A tryptophan in a loop, just after a pair of glutamates, marks this site on a DUF4183 domain-containing protein from Bacillus paramycoides. The binder is a nanobody, and both chains are numbered sequentially. Every structure and outcome here is computed, and no affinity has been measured.

Target: MPKKISNELYYAISNGIQVTYTNEDKLDLYQSVNIHSPDRVSYINLFINGLLQSPNSYKVEEWQLSLITNLAPKKGTLIILQFITLL

Starting nanobody: QVQLVESGGGLVQAGGSLRLSCTASGYTLSGVSLAWYRQAPGKERELVAAIASDGKPNYADSVKGRFTISRDNTKNTVSLQMDSLKPEDTAVYYCNARDYRGNRRYSLDFWGQGTQVTVSS

Computed backbone of the complex, before any changes:
Amino acid sequence: MPKKISNELYYAISNGIQVTYTNEDKLDLYQSVNIHSPDRVSYINLFINGLLQSPNSYKVEEWQLSLITNLAPKKGTLIILQFITLL
Amino acid sequence: QVQLVESGGGLVQAGGSLRLSCTASGYTLSGVSLAWYRQAPGKERELVAAIASDGKPNYADSVKGRFTISRDNTKNTVSLQMDSLKPEDTAVYYCNARDYRGNRRYSLDFWGQGTQVTVSS
Repeated sequence: MPKKISNELYYAISNGIQVTYTNEDKLDLYQSVNIHSPDRVSYINLFINGLLQSPNSYKVEEWQLSLITNLAPKKGTLIILQFITLL
Repeated sequence: QVQLVESGGGLVQAGGSLRLSCTASGYTLSGVSLAWYRQAPGKERELVAAIASDGKPNYADSVKGRFTISRDNTKNTVSLQMDSLKPEDTAVYYCNARDYRGNRRYSLDFWGQGTQVTVSS
């Protein structure tokens, strides 16, 4: 039988420059959640322009996402951080 | 053995200020994520302020503009300056250090014993 699964999404839009995202960058329009620390959830996935990112390409900390890249995503690119918790 | 020791708590009147300090022994705090949590009686522990490994601070909405988190890697400390204190800030405040070890599934997670902050009306 299926267990309960929580799926919460943080959304942001790239400004073409930033590689660090915080709760201040959250898109309020989508009812997005704050950035959770990794130890409070079961899984974290990052999507940039709909493409799942390698875990080696980013770091998630207390209320902060840091992209490990020399090139910020293009201005207007959708950033989605997915938090999955098995309940 | 890793220890986090908080200091600076106490009783203060509303509108006053306190500065909490947390010093680590047995572990170097540079490059790790640091935070202050608080827990009031009968409530869940809540994140108040965090300072990322790159030094960028983040705050709960309830304390923005009043609290300032900072780190001093040479003294192996994290501090919380609390200004314009309100009775609702009354809680036990806990220092926390997390080393995520390159975004692994688990982290090394260290907690202090807590320090009481009481804000009287």

The nanobody lays CDR2 and framework residues along the target's Glu61 to Gln64, while CDR3 reaches Asp39 and Tyr58. Each design is built on, and compared with, the best so far, which I call the template.

With glycine in place of Asn103 in CDR3, predicted engagement of the target wanes. The asparagine hydrogen-bonds to the backbone of the target's Tyr58. Glycine has no side chain to offer and may loosen the loop, and the variant cannot be placed reliably.

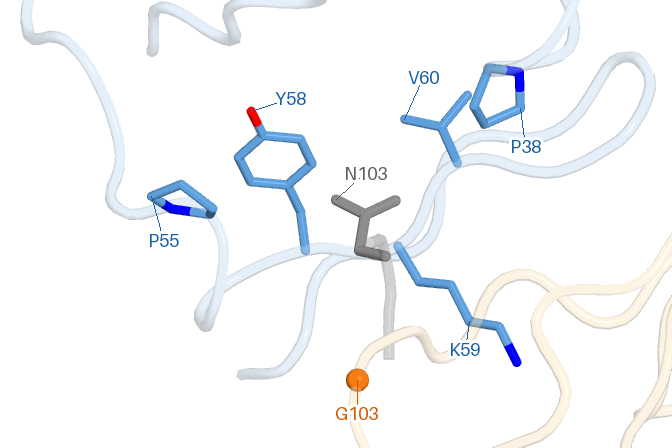
Glycine (orange) in place of Asn103 (gray), overlaid on the template's pose, with the target's Pro55, Tyr58 and Val60 in blue. Each close-up shows one of several predicted models, with close polar atoms joined by dashes; some don't hold up in repeat predictions, and the text doesn't count them.

Asparagine in place of Asp54 in CDR2, with tryptophan in place of Arg98 and phenylalanine in place of Tyr100 in CDR3, is predicted to reduce affinity. In the template, Asp54 hydrogen-bonds to the target's Gln64, Arg98 pairs with its Asp39 and Glu62, and Tyr100 hydrogen-bonds to Glu62. Losing a charge and a hydroxyl beside those acids could be costly, but no dependable pose emerges and the effects cannot be separated.

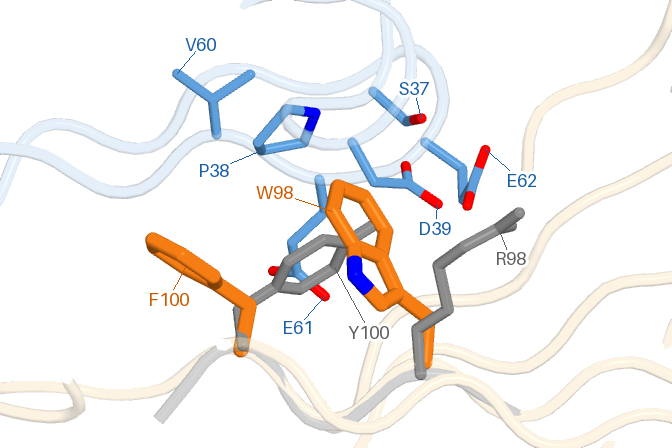
Tryptophan in place of Arg98 and phenylalanine in place of Tyr100, overlaid on the template's pose near the target's Asp39 and Glu62.

The design with leucine in place of Asp54 is expected to bind worse. Its position is uncertain, but leucine cannot supply the hydrogen bond to the target's Gln64.

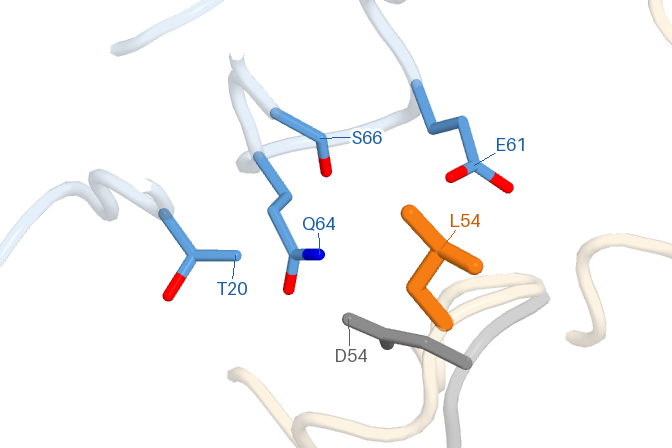
Leucine in place of Asp54, near the target's Glu61, Gln64 and Ser66.

Lysine in place of Ala50 and serine in place of Ala52 in CDR2, plus leucine in place of Asp109 in CDR3, give weaker predicted binding. The alanines only graze the target, around Glu62 and Gln64, and Asp109 sits near its like-charged Asp39. Adding a positive charge and removing a negative one looks sensible here, yet no trustworthy complex results, and no single replacement can be blamed.

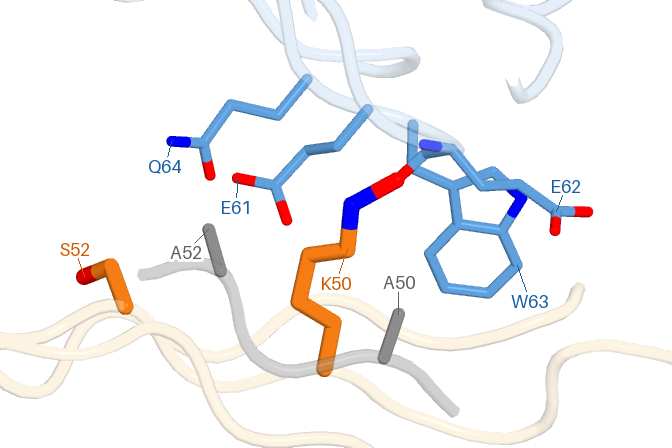
Lysine in place of Ala50 and serine in place of Ala52, beside the target's Glu61 to Gln64.

Isoleucine in place of Asn58 in CDR2 performs worse than the template in the model. The asparagine rests against the target's Thr22 and Trp63. A branched, nonpolar side chain may fit that partly polar spot badly, though the pose is too uncertain to tell.

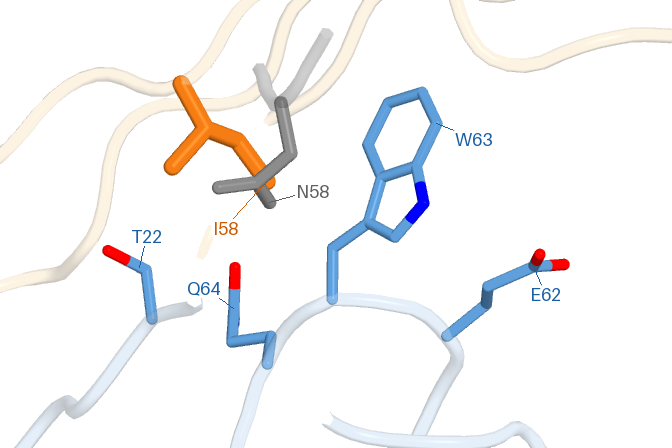
Isoleucine in place of Asn58, near the target's Thr22 and Trp63.

With leucine in place of Asp54, arginine in place of Lys56 in CDR2 and threonine in place of Ser107 in CDR3, computed engagement falls. Lys56 lies against the target's Thr20, Thr22 and Gln64, while Ser107 has no lasting contact. The arrangement is unresolved, and since the leucine is unfavorable alone, we learn little about its companions.

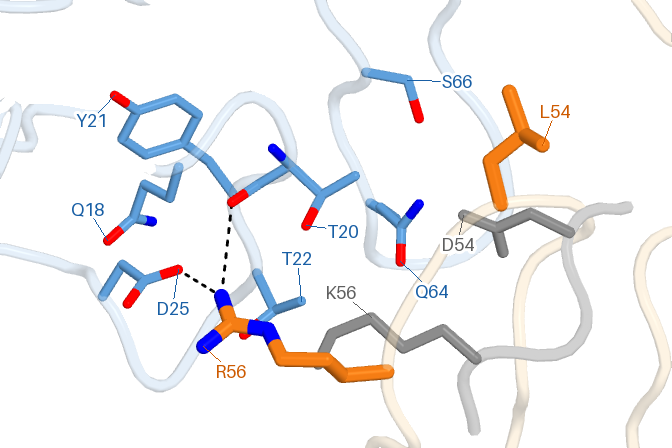
Arginine in place of Lys56 and leucine in place of Asp54, near the target's Thr20, Thr22 and Gln64.

Asparagine in place of Tyr100 is predicted to lower affinity. The tyrosine lies against the target's Pro38 and Glu61 as well as bonding to Glu62. Asparagine probably lacks both the surface and the reach, and the design finds no convincing pose.

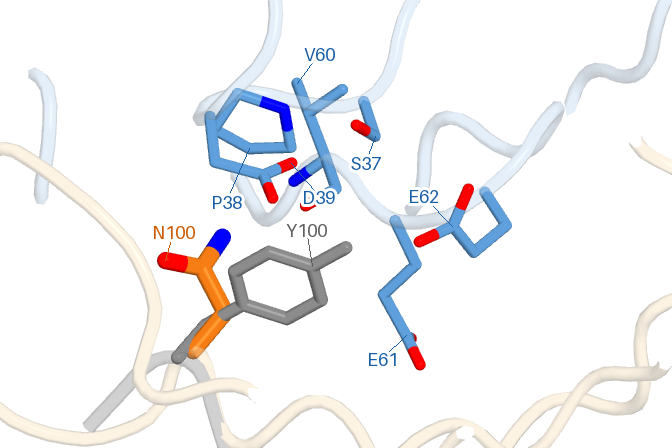
Asparagine in place of Tyr100, overlaid on the template's pose near the target's Pro38, Glu61 and Glu62.

The design with serine in place of Ala50 is modelled as binding worse. Alanine only brushes the target's Glu62, and the variant has no reliable placement, so the contacts leave this unexplained.

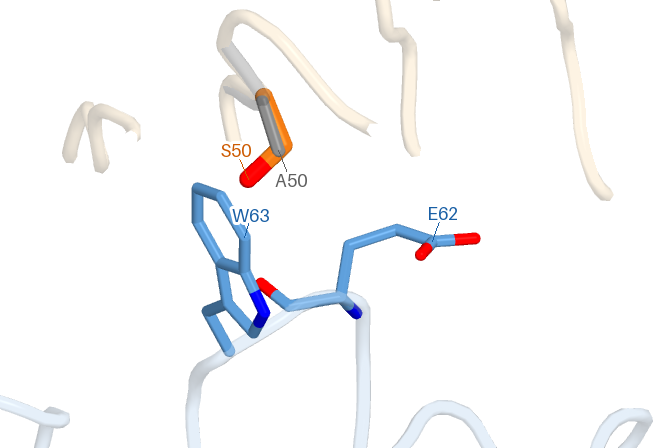
Serine in place of Ala50, overlaid on the template's pose by the target's Glu62 and Trp63.

The predicted effect of asparagine in place of Lys56 is stronger binding. Lysine stretches across the target's Thr20, Thr22 and Gln64, whereas the shorter amide leaves the threonines and hydrogen-bonds to Gln64 while resting against it. Amides pair well, which may explain the gain. This design becomes the template.

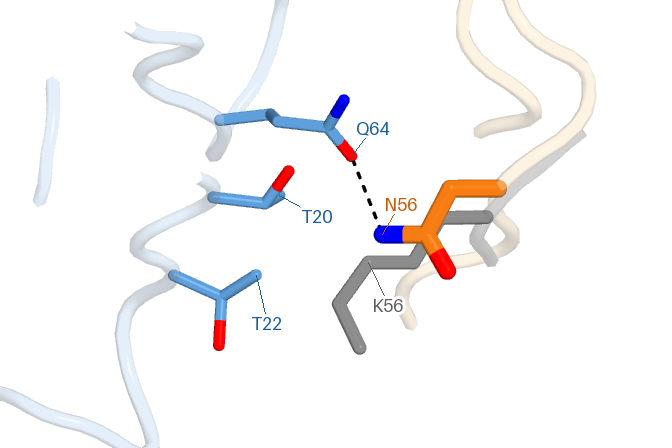
Asparagine in place of Lys56, with the target's Thr20, Thr22 and Gln64.

In this background, leucine in place of Asp54 again performs worse in the prediction. It gives up the bond to the target's Gln64 and merely skims Ser66. The binder's Asn56 and Ser33 also lose their hydrogen bonds, to Gln64 and Glu61 respectively, suggesting that the aspartate steadies a wider polar network.

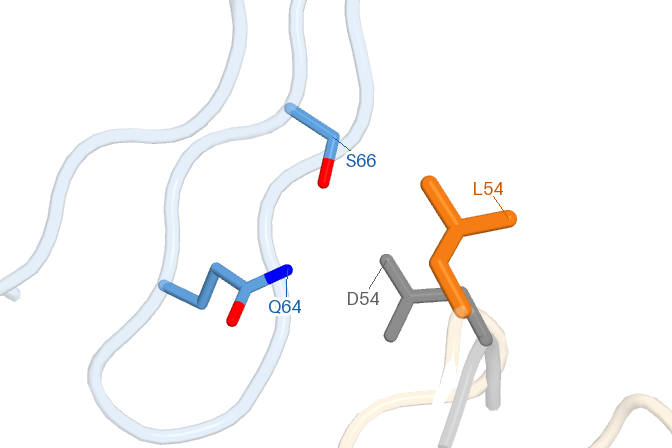
Leucine in place of Asp54, with the target's Gln64 and Ser66.

With lysine in place of Arg98, predicted engagement is essentially unchanged. Lysine still touches the target's Asp39 but forms a salt bridge only with Glu62, to which the binder's Tyr100 loses its hydrogen bond. Either positive side chain seems to serve, and the template stays.

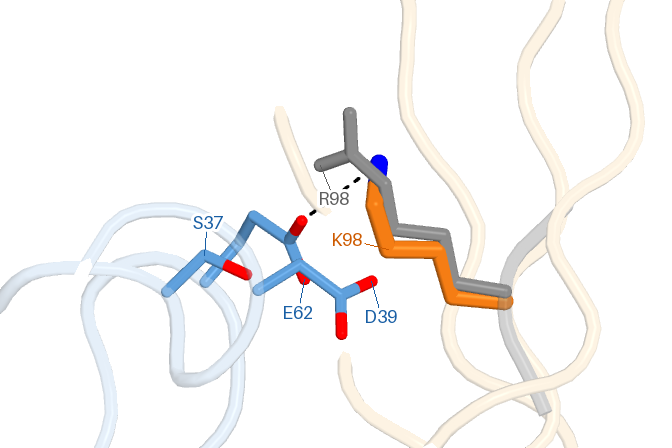
Lysine in place of Arg98, near the target's Asp39 and Glu62.

Tyrosine in place of Asp109 is predicted to reduce affinity sharply. It removes a like charge near the target's Asp39, yet the complex can no longer be modelled with confidence. The contacts do not account for this.

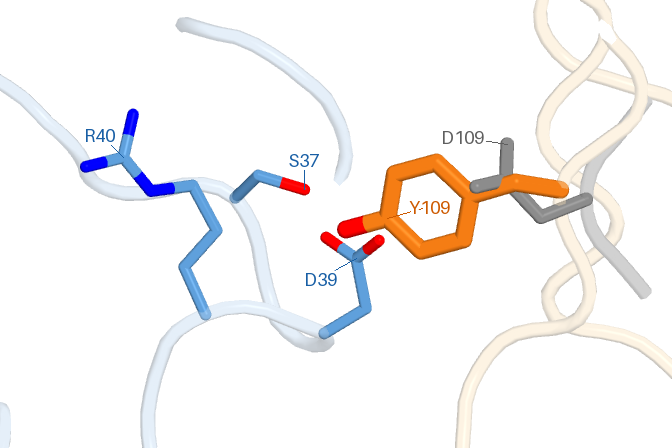
Tyrosine in place of Asp109, overlaid on the template's pose near the target's Ser37, Asp39 and Arg40.

The design with lysine in place of Ala50, lysine in place of Arg98 and leucine in place of Tyr100 is expected to bind far worse. No credible pose remains. Lys98 is tolerated alone, so I suspect crowding at position 50 or loss of the tyrosine's ring and hydroxyl, both beside the target's Glu62.

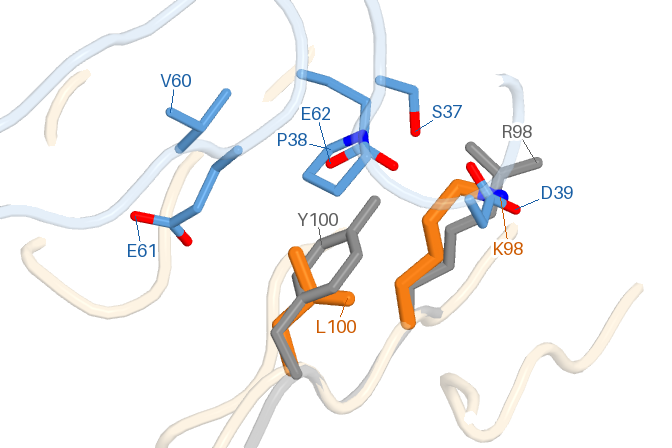
Leucine in place of Tyr100 and lysine in place of Arg98, overlaid on the template's pose near the target's Pro38, Asp39 and Glu62.

With isoleucine in place of Arg104 in CDR3, computed binding is neither stronger nor weaker. Contact shifts from the target's Tyr58 to Val60, apparently an even trade that needs no charge. The template keeps its arginine.

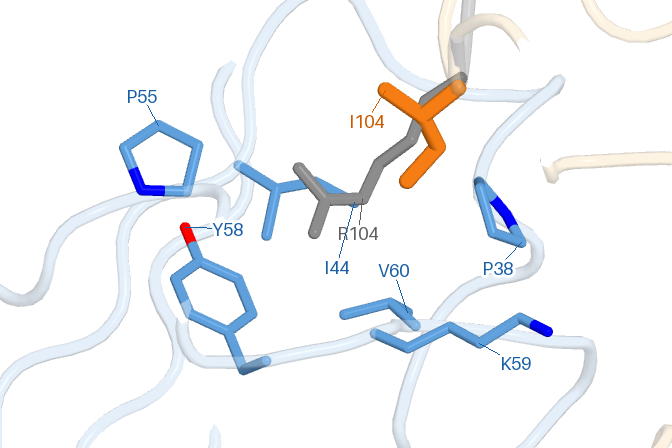
Isoleucine in place of Arg104, near the target's Tyr58 and Val60.

Asparagine in place of Ala52 performs worse than the template in the model. Where alanine hardly reaches the target's Glu61 and Gln64, asparagine presses against both and hydrogen-bonds to Gln64 and the Glu62 backbone. However, the binder's Asn56 no longer nestles against Gln64, so the larger side chain may gain its contacts at a neighbor's expense.

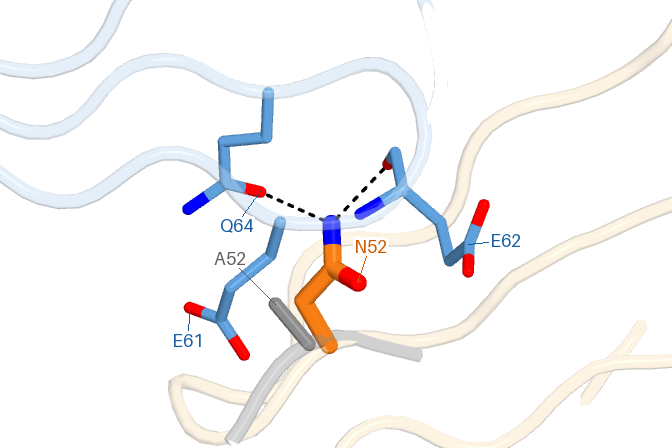
Asparagine in place of Ala52, with the target's Glu61, Glu62 and Gln64.

With serine in place of Ala52, lysine in place of Arg98 and tyrosine in place of Arg101 in CDR3, predicted engagement intensifies. Serine stays in light contact with the target's Glu61 and Gln64, and lysine pairs with Asp39 but not Glu62. Tyrosine hydrogen-bonds to the target's Asn56, where arginine had no stable partner. The binder's Gly102 gains a backbone-to-backbone hydrogen bond with the target's Val60, and Asn103 bonds to the Ile44 backbone, although Asp54 now lies near the like-charged Glu61. CDR3 may be better seated, but no one replacement can take the credit. All three enter the template.

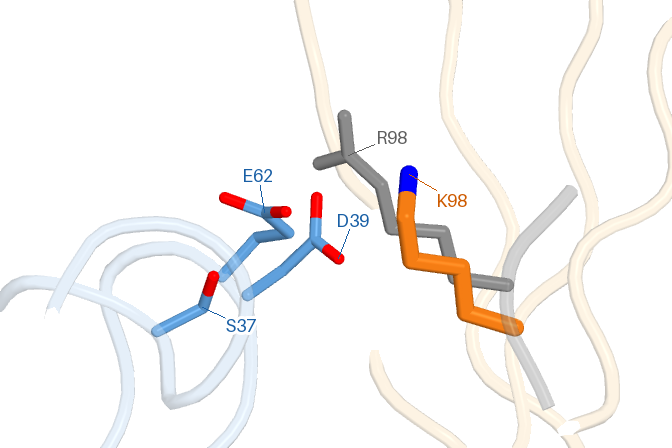
Lysine in place of Arg98, with the target's Ser37, Asp39 and Glu62.

Alanine in place of Tyr106 in CDR3 is predicted to enhance affinity. The tyrosine has no consistent contact, whereas alanine's backbone hydrogen-bonds to the target's Asp39. The binder's Arg105 trades its salt bridge with Asp39 for a bond to the Val41 backbone, and Tyr100 stops leaning on the target's Ser37. Shedding the ring perhaps lets the loop settle closer, and the alanine is carried forward.

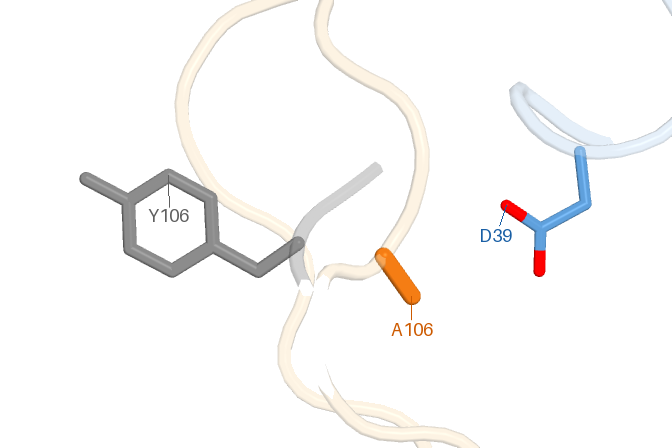
Alanine in place of Tyr106, beside the target's Asp39.

The design with serine in place of Asp109 is expected to bind far worse. The like charge is gone and serine scarcely meets the target's Asp39, but the binder's Tyr100 loses its hydrogen bonds to Ser37 and Asp39, and its packing against the latter. Since small and large replacements both fare badly, the aspartate may help hold CDR3 in shape.

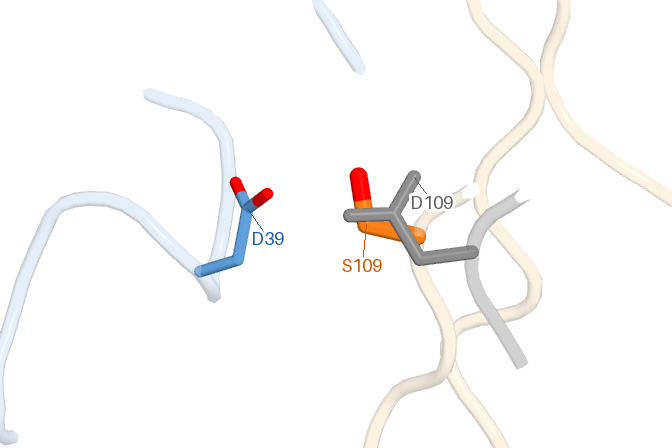
Serine in place of Asp109, beside the target's Asp39.

The best design overall carries Ser52, Asn56, Lys98, Tyr101 and Ala106. It has a confidently modelled interface and is predicted to bind far better than the starting nanobody.

Final nanobody: QVQLVESGGGLVQAGGSLRLSCTASGYTLSGVSLAWYRQAPGKERELVAAISSDGNPNYADSVKGRFTISRDNTKNTVSLQMDSLKPEDTAVYYCNAKDYYGNRRASLDFWGQGTQVTVSS

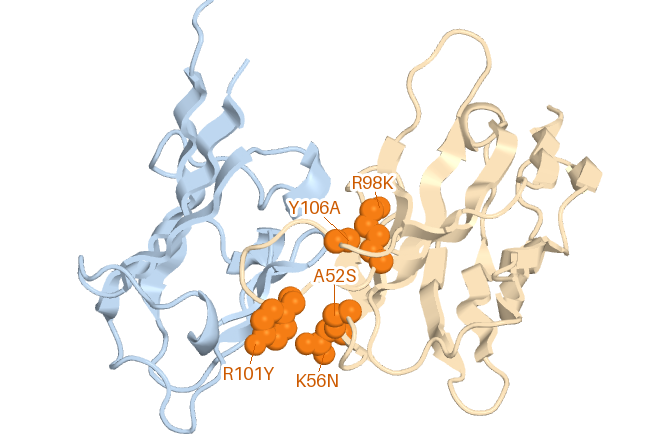
The final complex, with the target pale blue, the nanobody pale orange and the replaced side chains as orange spheres.

For this acidic site, the predictions favor a tyrosine at binder position 100, its ring against the target's Pro38 and Glu61 and its hydrogen bonds reaching Ser37, Asp39 and Glu62, with lysine or arginine at 98. They favor Asn103 against the target's Tyr58 and a small residue at 106, with CDR3 backbone bonding to Val60 and Asp39. Tyr101 is supported only in combination, and 104 accepts arginine or isoleucine.

Around the target's Trp63 and Gln64, they favor compact side chains: alanine at 50, serine or alanine at 52, aspartate at 54, and asparagine at 56 and 58. The binder's Ser33 and Ser53 bond to Glu61, while its framework Tyr37, Leu47 and Lys64 meet Glu62, Trp63 and Glu24, though none of these is varied. The models argue against nonpolar replacements at 54 or 58, extra bulk at 50, asparagine at 52, and removing Asp109 simply because it sits near another acid.